Antibody Fv design against a WYL domain-containing protein

The target was a WYL domain-containing protein from Erythrobacteraceae.

Target sequence: MQHQSSFEFVQAVLGEAMRERTMVSATYNSSPLKLAPHQIVLRNNAFYLGAVNPNKSRRVDEDPALGYFKIDGLSEIALTGENFEPIPAEACAPVREGDQVIVALD

Starting Fv, numbered sequentially along each chain: VH: EVQLVQSGAEVKKPGSSVKVSCKASGGSFNDYAYSWVRQAPGQGLEWMGGIIPVYDRTNYAQKFQGRVTITADESTSTAYMELSSLRSEDTAVYYCARRSLDPYDSESWGQGTLVTVSS VL: NFMLTQPHSVSESPGKTVTISCTRSSGSILADYIYWYQQRPGSAPTTVIYRNNKRPSGVPDRFSGSIDSSSNSASLTISGLKTEDEADYYCQSVGIFGIPGVFGGGTKLTVL

In silico complex, binder last:
Amino acid sequence: MQHQSSFEFVQAVLGEAMRERTMVSATYNSSPLKLAPHQIVLRNNAFYLGAVNPNKSRRVDEDPALGYFKIDGLSEIALTGENFEPIPAEACAPVREGDQVIVALD
Amino acid sequence: EVQLVQSGAEVKKPGSSVKVSCKASGGSFNDYAYSWVRQAPGQGLEWMGGIIPVYDRTNYAQKFQGRVTITADESTSTAYMELSSLRSEDTAVYYCARRSLDPYDSESWGQGTLVTVSS
Amino acid sequence: NFMLTQPHSVSESPGKTVTISCTRSSGSILADYIYWYQQRPGSAPTTVIYRNNKRPSGVPDRFSGSIDSSSNSASLTISGLKTEDEADYYCQSVGIFGIPGVFGGGTKLTVL
């Protein structure tokens, strides 16, 4: 049985989501998430999604920030039809020295 | 200024295999994705597959799945494409192309390698 | 599993503007980047547009690329046509992780 790579499918969904600024749903570490995708980085020879999880608990004075999710760990990814407003570009600067941003929001 | 140099033209018999090399210069080998594209005489461009060396990931067009193997050798800065079970329809010019993972950098093409499969 | 459809040929006079379309058969044009290549007879292709609308160094600004999500298509526009622009032009989808995909069938541009 031949399969299209799930990597290619994730690539297509995230490509559209980032251009339309659409939230995605996915499963990550057996947990369902809804994410606002902001960037793709190459980190330690692996692709990561930099995204805001709006359901993450935060202190009252804490600004939203990107979480980083290994692309190979995302499954069941889908567009939700819900749009998001990006966080400021300054807040999207790479967190670690050596991260290479390969895609960012336009 | 050519940054991708491919191996020379080959004449092959049906049923055999061919392995084309693509040596890169300029830039770090791991900063690029490499792809192989062919063009039969008088025809359009056809993507065969590619490799992302830093991630050691290969992808193949469905048409070539099972017949094509794409590899990379960082130590020699060379990408390879091997096509097996050759048929006359595989007569084409084979190109390598590399594309930077940096969003502000562009793509370059090798000079092409003519592979002729004759009975 | 989709196709990119281009017109087989287009023609236009020197100094005028031509637009070459590239329409995606299924899935959204926004899922991938669109690249454009120029190929003159007997030569390797060269990239004239990458990532939808960016020009490599050395490509004149009279070449431009655009995306129209409502028609699910991309376009290459060449203004101020010159006889040296006569060539075959191909579009290609390229995924955001860098995995390329299908080419369009190609368009022969004639400058009369």
């Amino acid at each position: 049985m031949q399969h299209q790579s799930s990597f290619e499918f994730v690539q297509a969904v995230l490509g559209e989501a980032m251009r339309e600024r659409t939230m995605v749903s996915a499963t990550y570490n057996s947990s369902p998430l809804k994410l606002a995708p902001h960037q793709i980085v190459l980190r330690n020879n692996a692709f990561y999604l930099g995204a805001v999880n709006p359901n993450k608990s935060r202190r009252v004075d804490e600004d939203p920030a990107l979480g980083y999710f290994k692309i190979d760990g995302l499954s069941e990814i889908a567009l939700t039809g819900e749009n998001f407003e990006p966080i400021p570009a300054e807040a999207c600067a790479p967190v670690r020295e050596g991260d290479q941003v390969i895609v960012a929001l336009d | 200024e050519v940054q991708l140099v491919q191996s020379g033209a080959e004449v092959k018999k049906p049923g055999s295999s061919v392995k084309v090399s693509c040596k890169a210069s300029g830039g770090s080998f791991n900063d690029y994705a490499y792809s192989w594209v062919r063009q039969a005489p008088g025809q359009g461009l056809e993507w065969m597959g590619g490799i992302i060396p830093v991630y050691d990931r290969t992808n193949y067009a469905q048409k070539f799945q099972g017949r094509v193997t794409i590899t990379a050798d960082e130590s020699t800065s060379t990408a390879y494409m091997e096509l097996s079970s050759l048929r006359s329809e595989d007569t084409a010019v084979y190109y390598c192309a590399r594309r930077s993972l940096d969003p502000y950098d562009s793509e370059s093409w090798g000079q092409g390698t003519l592979v002729t499969v004759s009975s | 599993n989709f196709m990119l459809t281009q017109p087989h040929s287009v023609s236009e006079s020197p100094g005028k503007t031509v637009t070459i379309s590239c329409t995606r058969s299924s899935g959204s044009i926004l899922a991938d980047y669109i690249y454009w290549y120029q190929q003159r007879p007997g030569s390797a292709p060269t990239t004239v547009i990458y990532r939808n609308n960016k020009r490599p160094s050395g490509v004149p600004d009279r070449f431009s690329g655009s995306i129209d999500s409502s028609s699910n298509s991309a376009s290459l526009t060449i203004s101020g046509l010159k006889t040296e622009d006569e060539a075959d032009y191909y579009c290609q989808s390229v995924g955001i992780f860098g995995i390329p995909g299908v080419f369009g069938g190609g368009t022969k541009l004639t400058v009369l």

All structures and binding effects described here were computed rather than measured, and experiments might show something different.

1. The light-chain swap G95L, in CDR-L3, was strongly disfavored by the calculation relative to the starting design, which served as the first reference. The glycine had only grazed target Q11, and with leucine there the complex could not be modelled reliably. The loop may have needed the small size or backbone freedom of glycine, though there were no dependable contacts to confirm this. The swap was dropped.

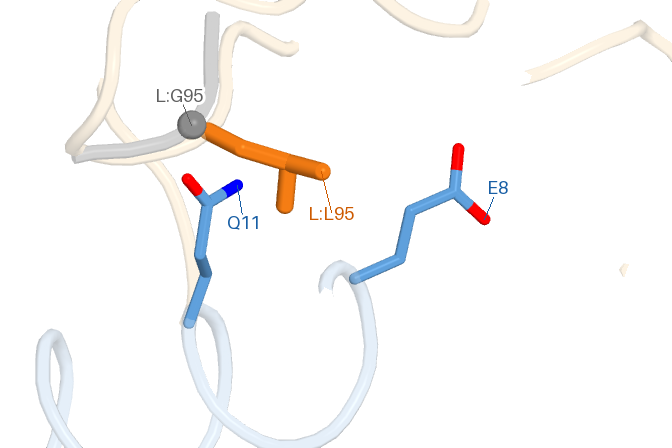
Light-chain G95L beside target E8 and Q11, with the old side chain in gray, the new one in orange and target residues in blue. These views use one predicted model apiece and draw its polar contacts as dashes; the text counts only contacts that most of the models share.

2. Predicted affinity increased with light-chain N52D, in CDR-L2. The asparagine had made no consistent contact with the target, whereas the aspartate formed a salt bridge with R19 on a target helix. Light-chain L30 also gained a backbone-to-backbone hydrogen bond with target E16. The likely benefit was a complementary charge placed beside the arginine with almost no change in side-chain size. This variant became the reference.

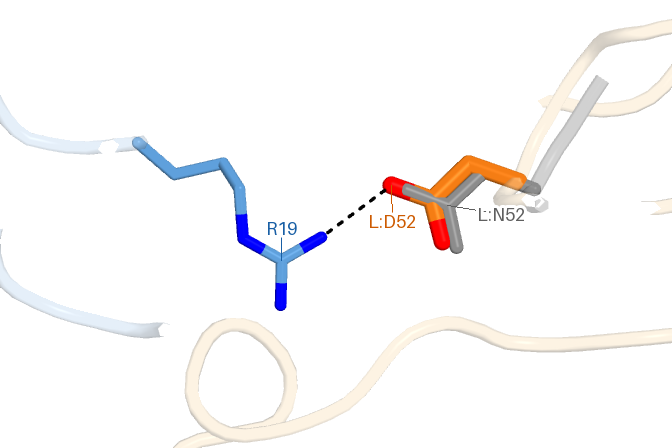
Light-chain N52D with target R19.

3. Light-chain I99H, in CDR-L3, was expected to hurt binding. The isoleucine had rested against target F7 while its backbone hydrogen-bonded to target Q11. Histidine kept the F7 contact but lacked that bond, and light-chain I96 stopped packing against Q11. The rigid imidazole ring may have fitted this part of the loop poorly, but the lost contacts alone did not establish a cause. The reference was unchanged.

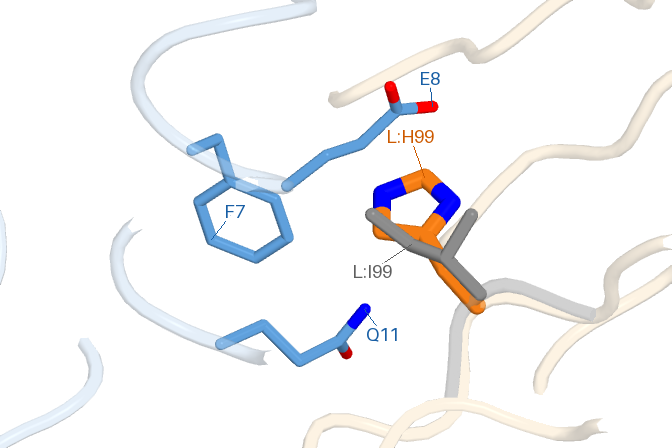
Light-chain I99H with target F7, E8 and Q11.

4. Predicted affinity decreased sharply with light-chain Y33I, in CDR-L1. The tyrosine had lain against target R19, which isoleucine scarcely reached, and the backbone hydrogen bond between light-chain L30 and target E16 disappeared. An aromatic ring offers arginine a broad face and the possibility of a cation–π interaction, which a shorter, branched side chain probably could not replace. The tyrosine was kept.

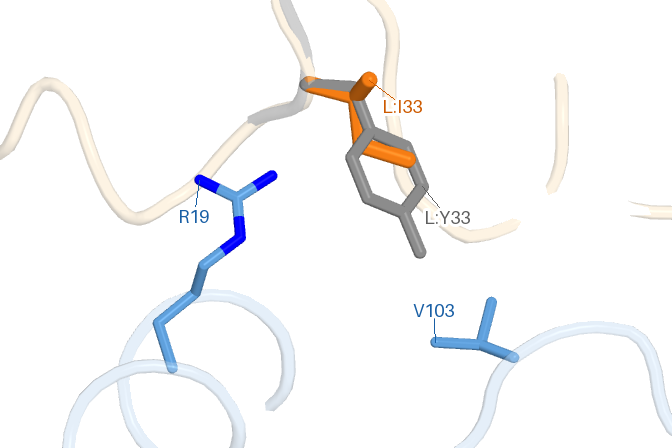
Light-chain Y33I with target R19 and V103.

5. The CDR-L3 swap light-chain I96H was predicted to destabilize the complex severely. The isoleucine had sat against Q11, L14 and G15 on the target helix, with a hydrogen bond from its backbone to Q11. The histidine variant gave no trustworthy binding arrangement. A polar ring was plausibly a poor match for the nonpolar surface around the target's leucine and glycine, and the swap was discarded.

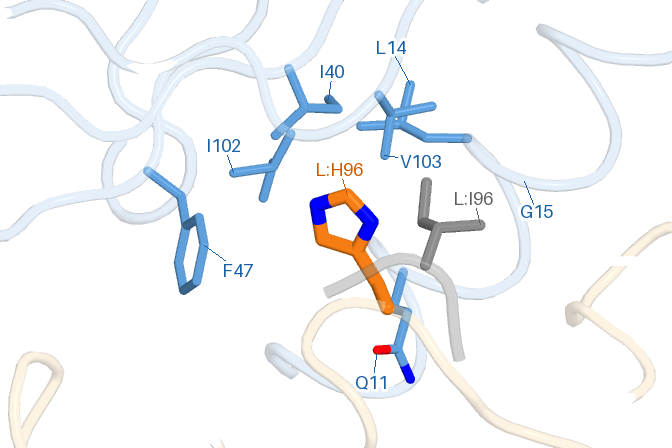
Light-chain I96H laid onto the reference pose, with target residues including Q11, L14 and G15.

6. Light-chain I99N left predicted affinity about the same. Asparagine gave up the isoleucine's packing against target F7 and its backbone hydrogen bond to target Q11, and hydrogen-bonded to target E8 instead. The new polar contact may have offset the losses, which suggested that this position did not strictly require a hydrophobic side chain. The reference kept its isoleucine.

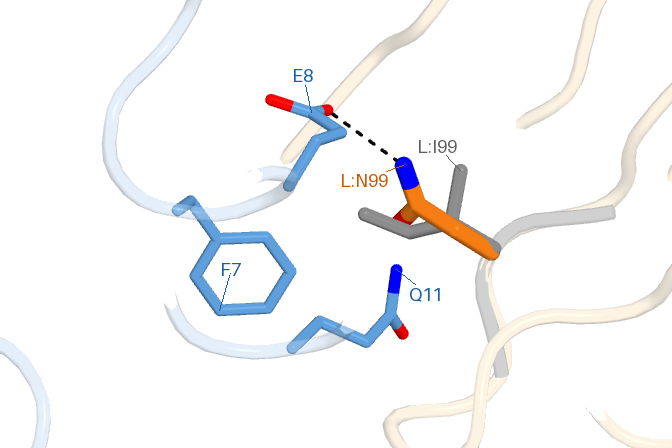
Light-chain I99N with target F7, E8 and Q11.

7. The calculation disfavored heavy-chain Y55E, in CDR-H2. The tyrosine had packed against target F7, A46 and F47 and hydrogen-bonded to target D72. Glutamate still touched A46 and F47 and bonded to the F47 backbone, but it lost F7 and put a negative charge near D72. Elsewhere, heavy-chain I52 gained contact with F47 and heavy-chain R57 formed a salt bridge with D72, while light-chain I96 lost its backbone bond to target Q11. Charge repulsion and reduced nonpolar cover probably outweighed the gains, and the variant was set aside.

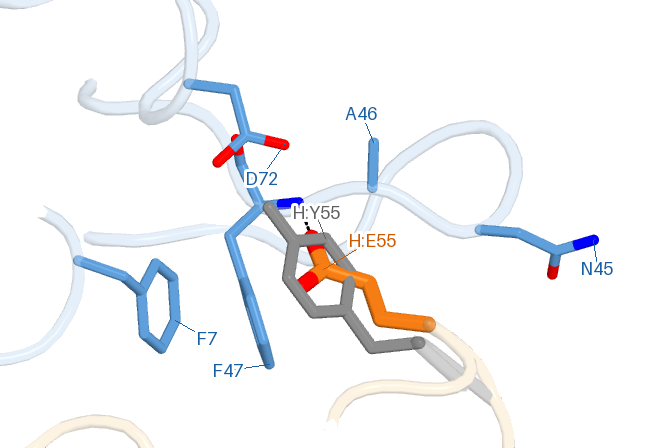
Heavy-chain Y55E with target F7, N45, A46, F47 and D72.

8. Predicted affinity decreased with light-chain I96L. Leucine preserved the backbone hydrogen bond to target Q11 and the contact with target G15, but it traded packing against target Q11 and L14 for target V103. The neighboring light-chain F97 also lost contact with target V10. Since leucine and isoleucine are alike in size and hydrophobicity, the result pointed to shape, with the β-branched isoleucine apparently fitting the helix better. Isoleucine stayed in the reference.

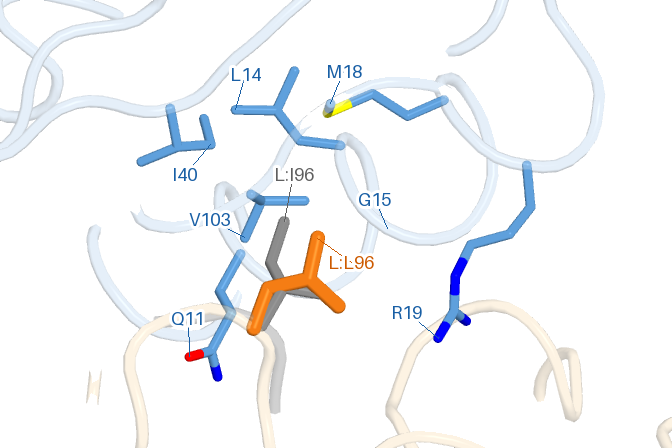
Light-chain I96L with target residues including Q11, L14, G15 and V103.

9. Light-chain I99L was predicted to stabilize the complex. Leucine retained the backbone hydrogen bond to target Q11 but not the packing against target F7. Heavy-chain L101, in CDR-H3, now reached target I102, and light-chain I96 reached target V103 while giving up its packing against Q11. Light-chain F97 lost target V10. A small settling toward the target strand carrying I102 and V103 may have helped, although this mixed exchange did not clearly explain the gain. The variant became the reference, carrying light-chain N52D and I99L.

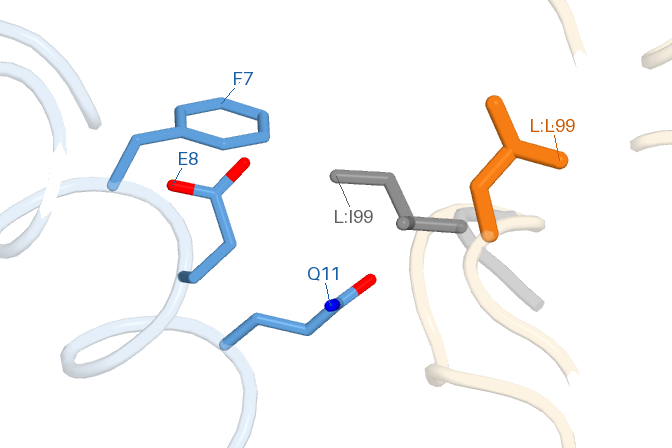
Light-chain I99L with target F7, E8 and Q11.

10. Light-chain F97Y, in CDR-L3, was expected to hurt binding greatly. The phenylalanine had nestled among target F7, Q11, I40, F47 and I71, with its backbone hydrogen-bonded to Q11. With tyrosine, the Fv could not be placed on the target with any certainty. The only added group was a hydroxyl, so this largely hydrophobic pocket probably lacked either the room or a polar partner for it. The swap was not carried forward.

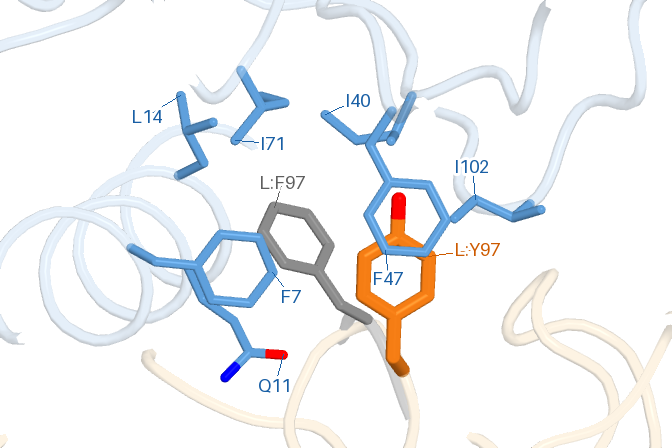
Light-chain F97Y laid onto the reference pose, with target residues including F7, Q11, I40, F47 and I71.

11. A large decrease in predicted affinity followed heavy-chain N59K, in CDR-H2. The asparagine had made only glancing contact with target E8. Although lysine might have paired with that glutamate, it found no stable partner on the target. The Fv shifted position, and light-chain L99 lost its backbone hydrogen bond to target Q11. The slight original contact did not account for so large a penalty, but the shift suggested that a long, charged side chain was hard to accommodate. The asparagine was retained.

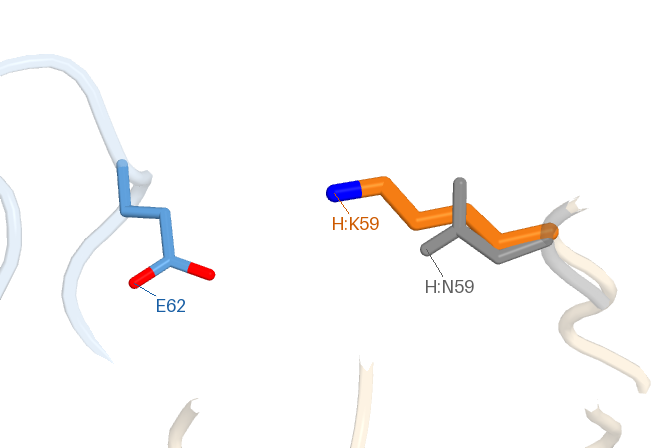
Heavy-chain N59K with target E62, showing the reference binder laid onto the variant's pose.

12. Light-chain F97W was heavily disfavored by the calculation. Phenylalanine had occupied the pocket formed by target F7, Q11, I40, F47 and I71, whereas the tryptophan variant yielded no reliable model of the complex. The indole was probably too bulky. Together with the tyrosine result, this suggested that an aromatic ring was not enough if it came with extra size and a polar group. Phenylalanine remained in place.

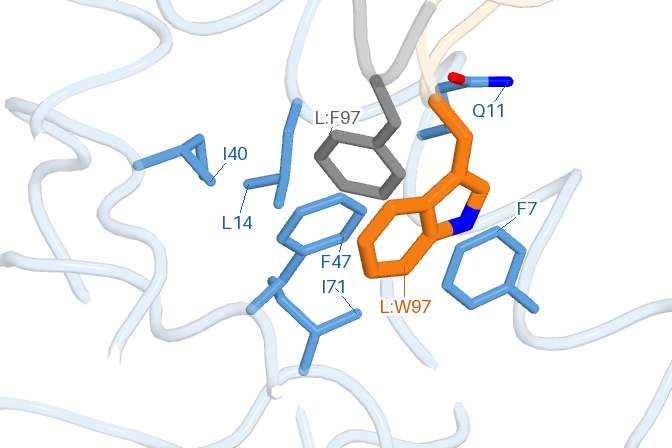
Light-chain F97W laid onto the reference pose, with target F7, Q11, L14, I40, F47 and I71.

13. Heavy-chain Y55L was expected to help binding. Leucine kept the tyrosine's packing against target F7, A46 and F47. The hydrogen bond to target D72 was lost, and heavy-chain R57 formed a salt bridge with that aspartate. Light-chain I96 and F97 regained packing against target Q11 and V10, respectively, while light-chain I96 and L99 lost their backbone bonds to Q11. The same salt bridge had appeared with glutamate, so leucine's advantage probably lay in permitting it while covering the nonpolar patch and adding no repelling charge. This variant became the reference.

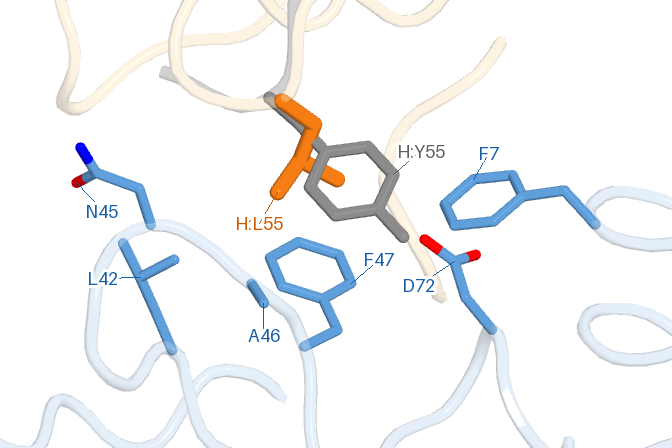
Heavy-chain Y55L with target F7, L42, N45, A46, F47 and D72.

14. Light-chain Y33Q was predicted to destabilize the complex substantially. Glutamine only brushed target R19, where the tyrosine had packed against it. The backbone bonds from light-chain I96 and L99 to target Q11 returned, but heavy-chain I52 and light-chain L99 both lost contact with target F7. Like isoleucine, a flexible polar side chain seemed unable to stand in for the ring. The reference was unchanged.

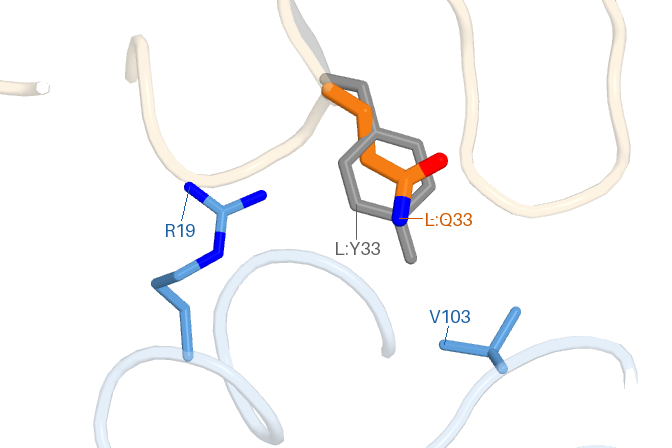
Light-chain Y33Q with target R19 and V103.

15. The calculation strongly disfavored light-chain Y33D. Aspartate replaced the tyrosine's packing against target R19 with a salt bridge, and light-chain I96 and L99 again recovered their backbone bonds to target Q11. However, heavy-chain I52 lost target F7, light-chain S28 lost target E16, and light-chain R51 lost its hydrogen bond to the backbone of target I102. With light-chain D52 already paired with R19, another acid may have added too little to make up for the missing aromatic surface. The swap was dropped.

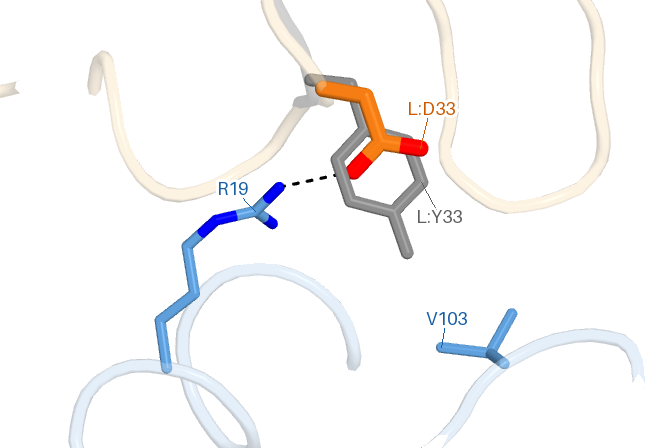
Light-chain Y33D with target R19 and V103.

The best design overall was variant 13, which combined light-chain N52D and I99L with heavy-chain Y55L. The calculation favored it strongly over the starting Fv, and its interface was modelled with confidence.

Final Fv: VH: EVQLVQSGAEVKKPGSSVKVSCKASGGSFNDYAYSWVRQAPGQGLEWMGGIIPVLDRTNYAQKFQGRVTITADESTSTAYMELSSLRSEDTAVYYCARRSLDPYDSESWGQGTLVTVSS VL: NFMLTQPHSVSESPGKTVTISCTRSSGSILADYIYWYQQRPGSAPTTVIYRDNKRPSGVPDRFSGSIDSSSNSASLTISGLKTEDEADYYCQSVGIFGLPGVFGGGTKLTVL

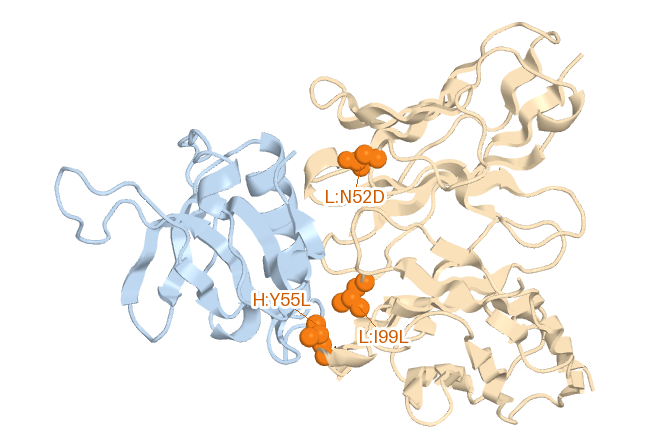
The whole final complex, with the target in pale blue, the binder in pale orange and the side chains that differ from the start as orange spheres.

Against this target, the predictions favored a closely fitted, nonpolar CDR-L3. Light-chain F97 sat among target F7, V10, Q11, I40, F47 and I71, and the larger aromatics tried there were strongly disfavored. Light-chain I96, against target Q11, L14, G15 and V103, was preferred to both leucine and histidine, and light-chain G95 was much preferred to leucine. Light-chain position 99 was more tolerant: relative to isoleucine, leucine was favored, asparagine was neutral and histidine was disfavored.

Around target R19, the predictions favored an aromatic face at light-chain position 33 together with an acid at light-chain position 52. Aliphatic, amide and acidic replacements for the tyrosine all carried large predicted costs, even when a salt bridge formed. In CDR-H2, the calculation preferred leucine at heavy-chain position 55 over target F7, A46 and F47, with target D72 left to heavy-chain R57. The swaps it argued against in that loop were glutamate at position 55 and lysine in place of N59.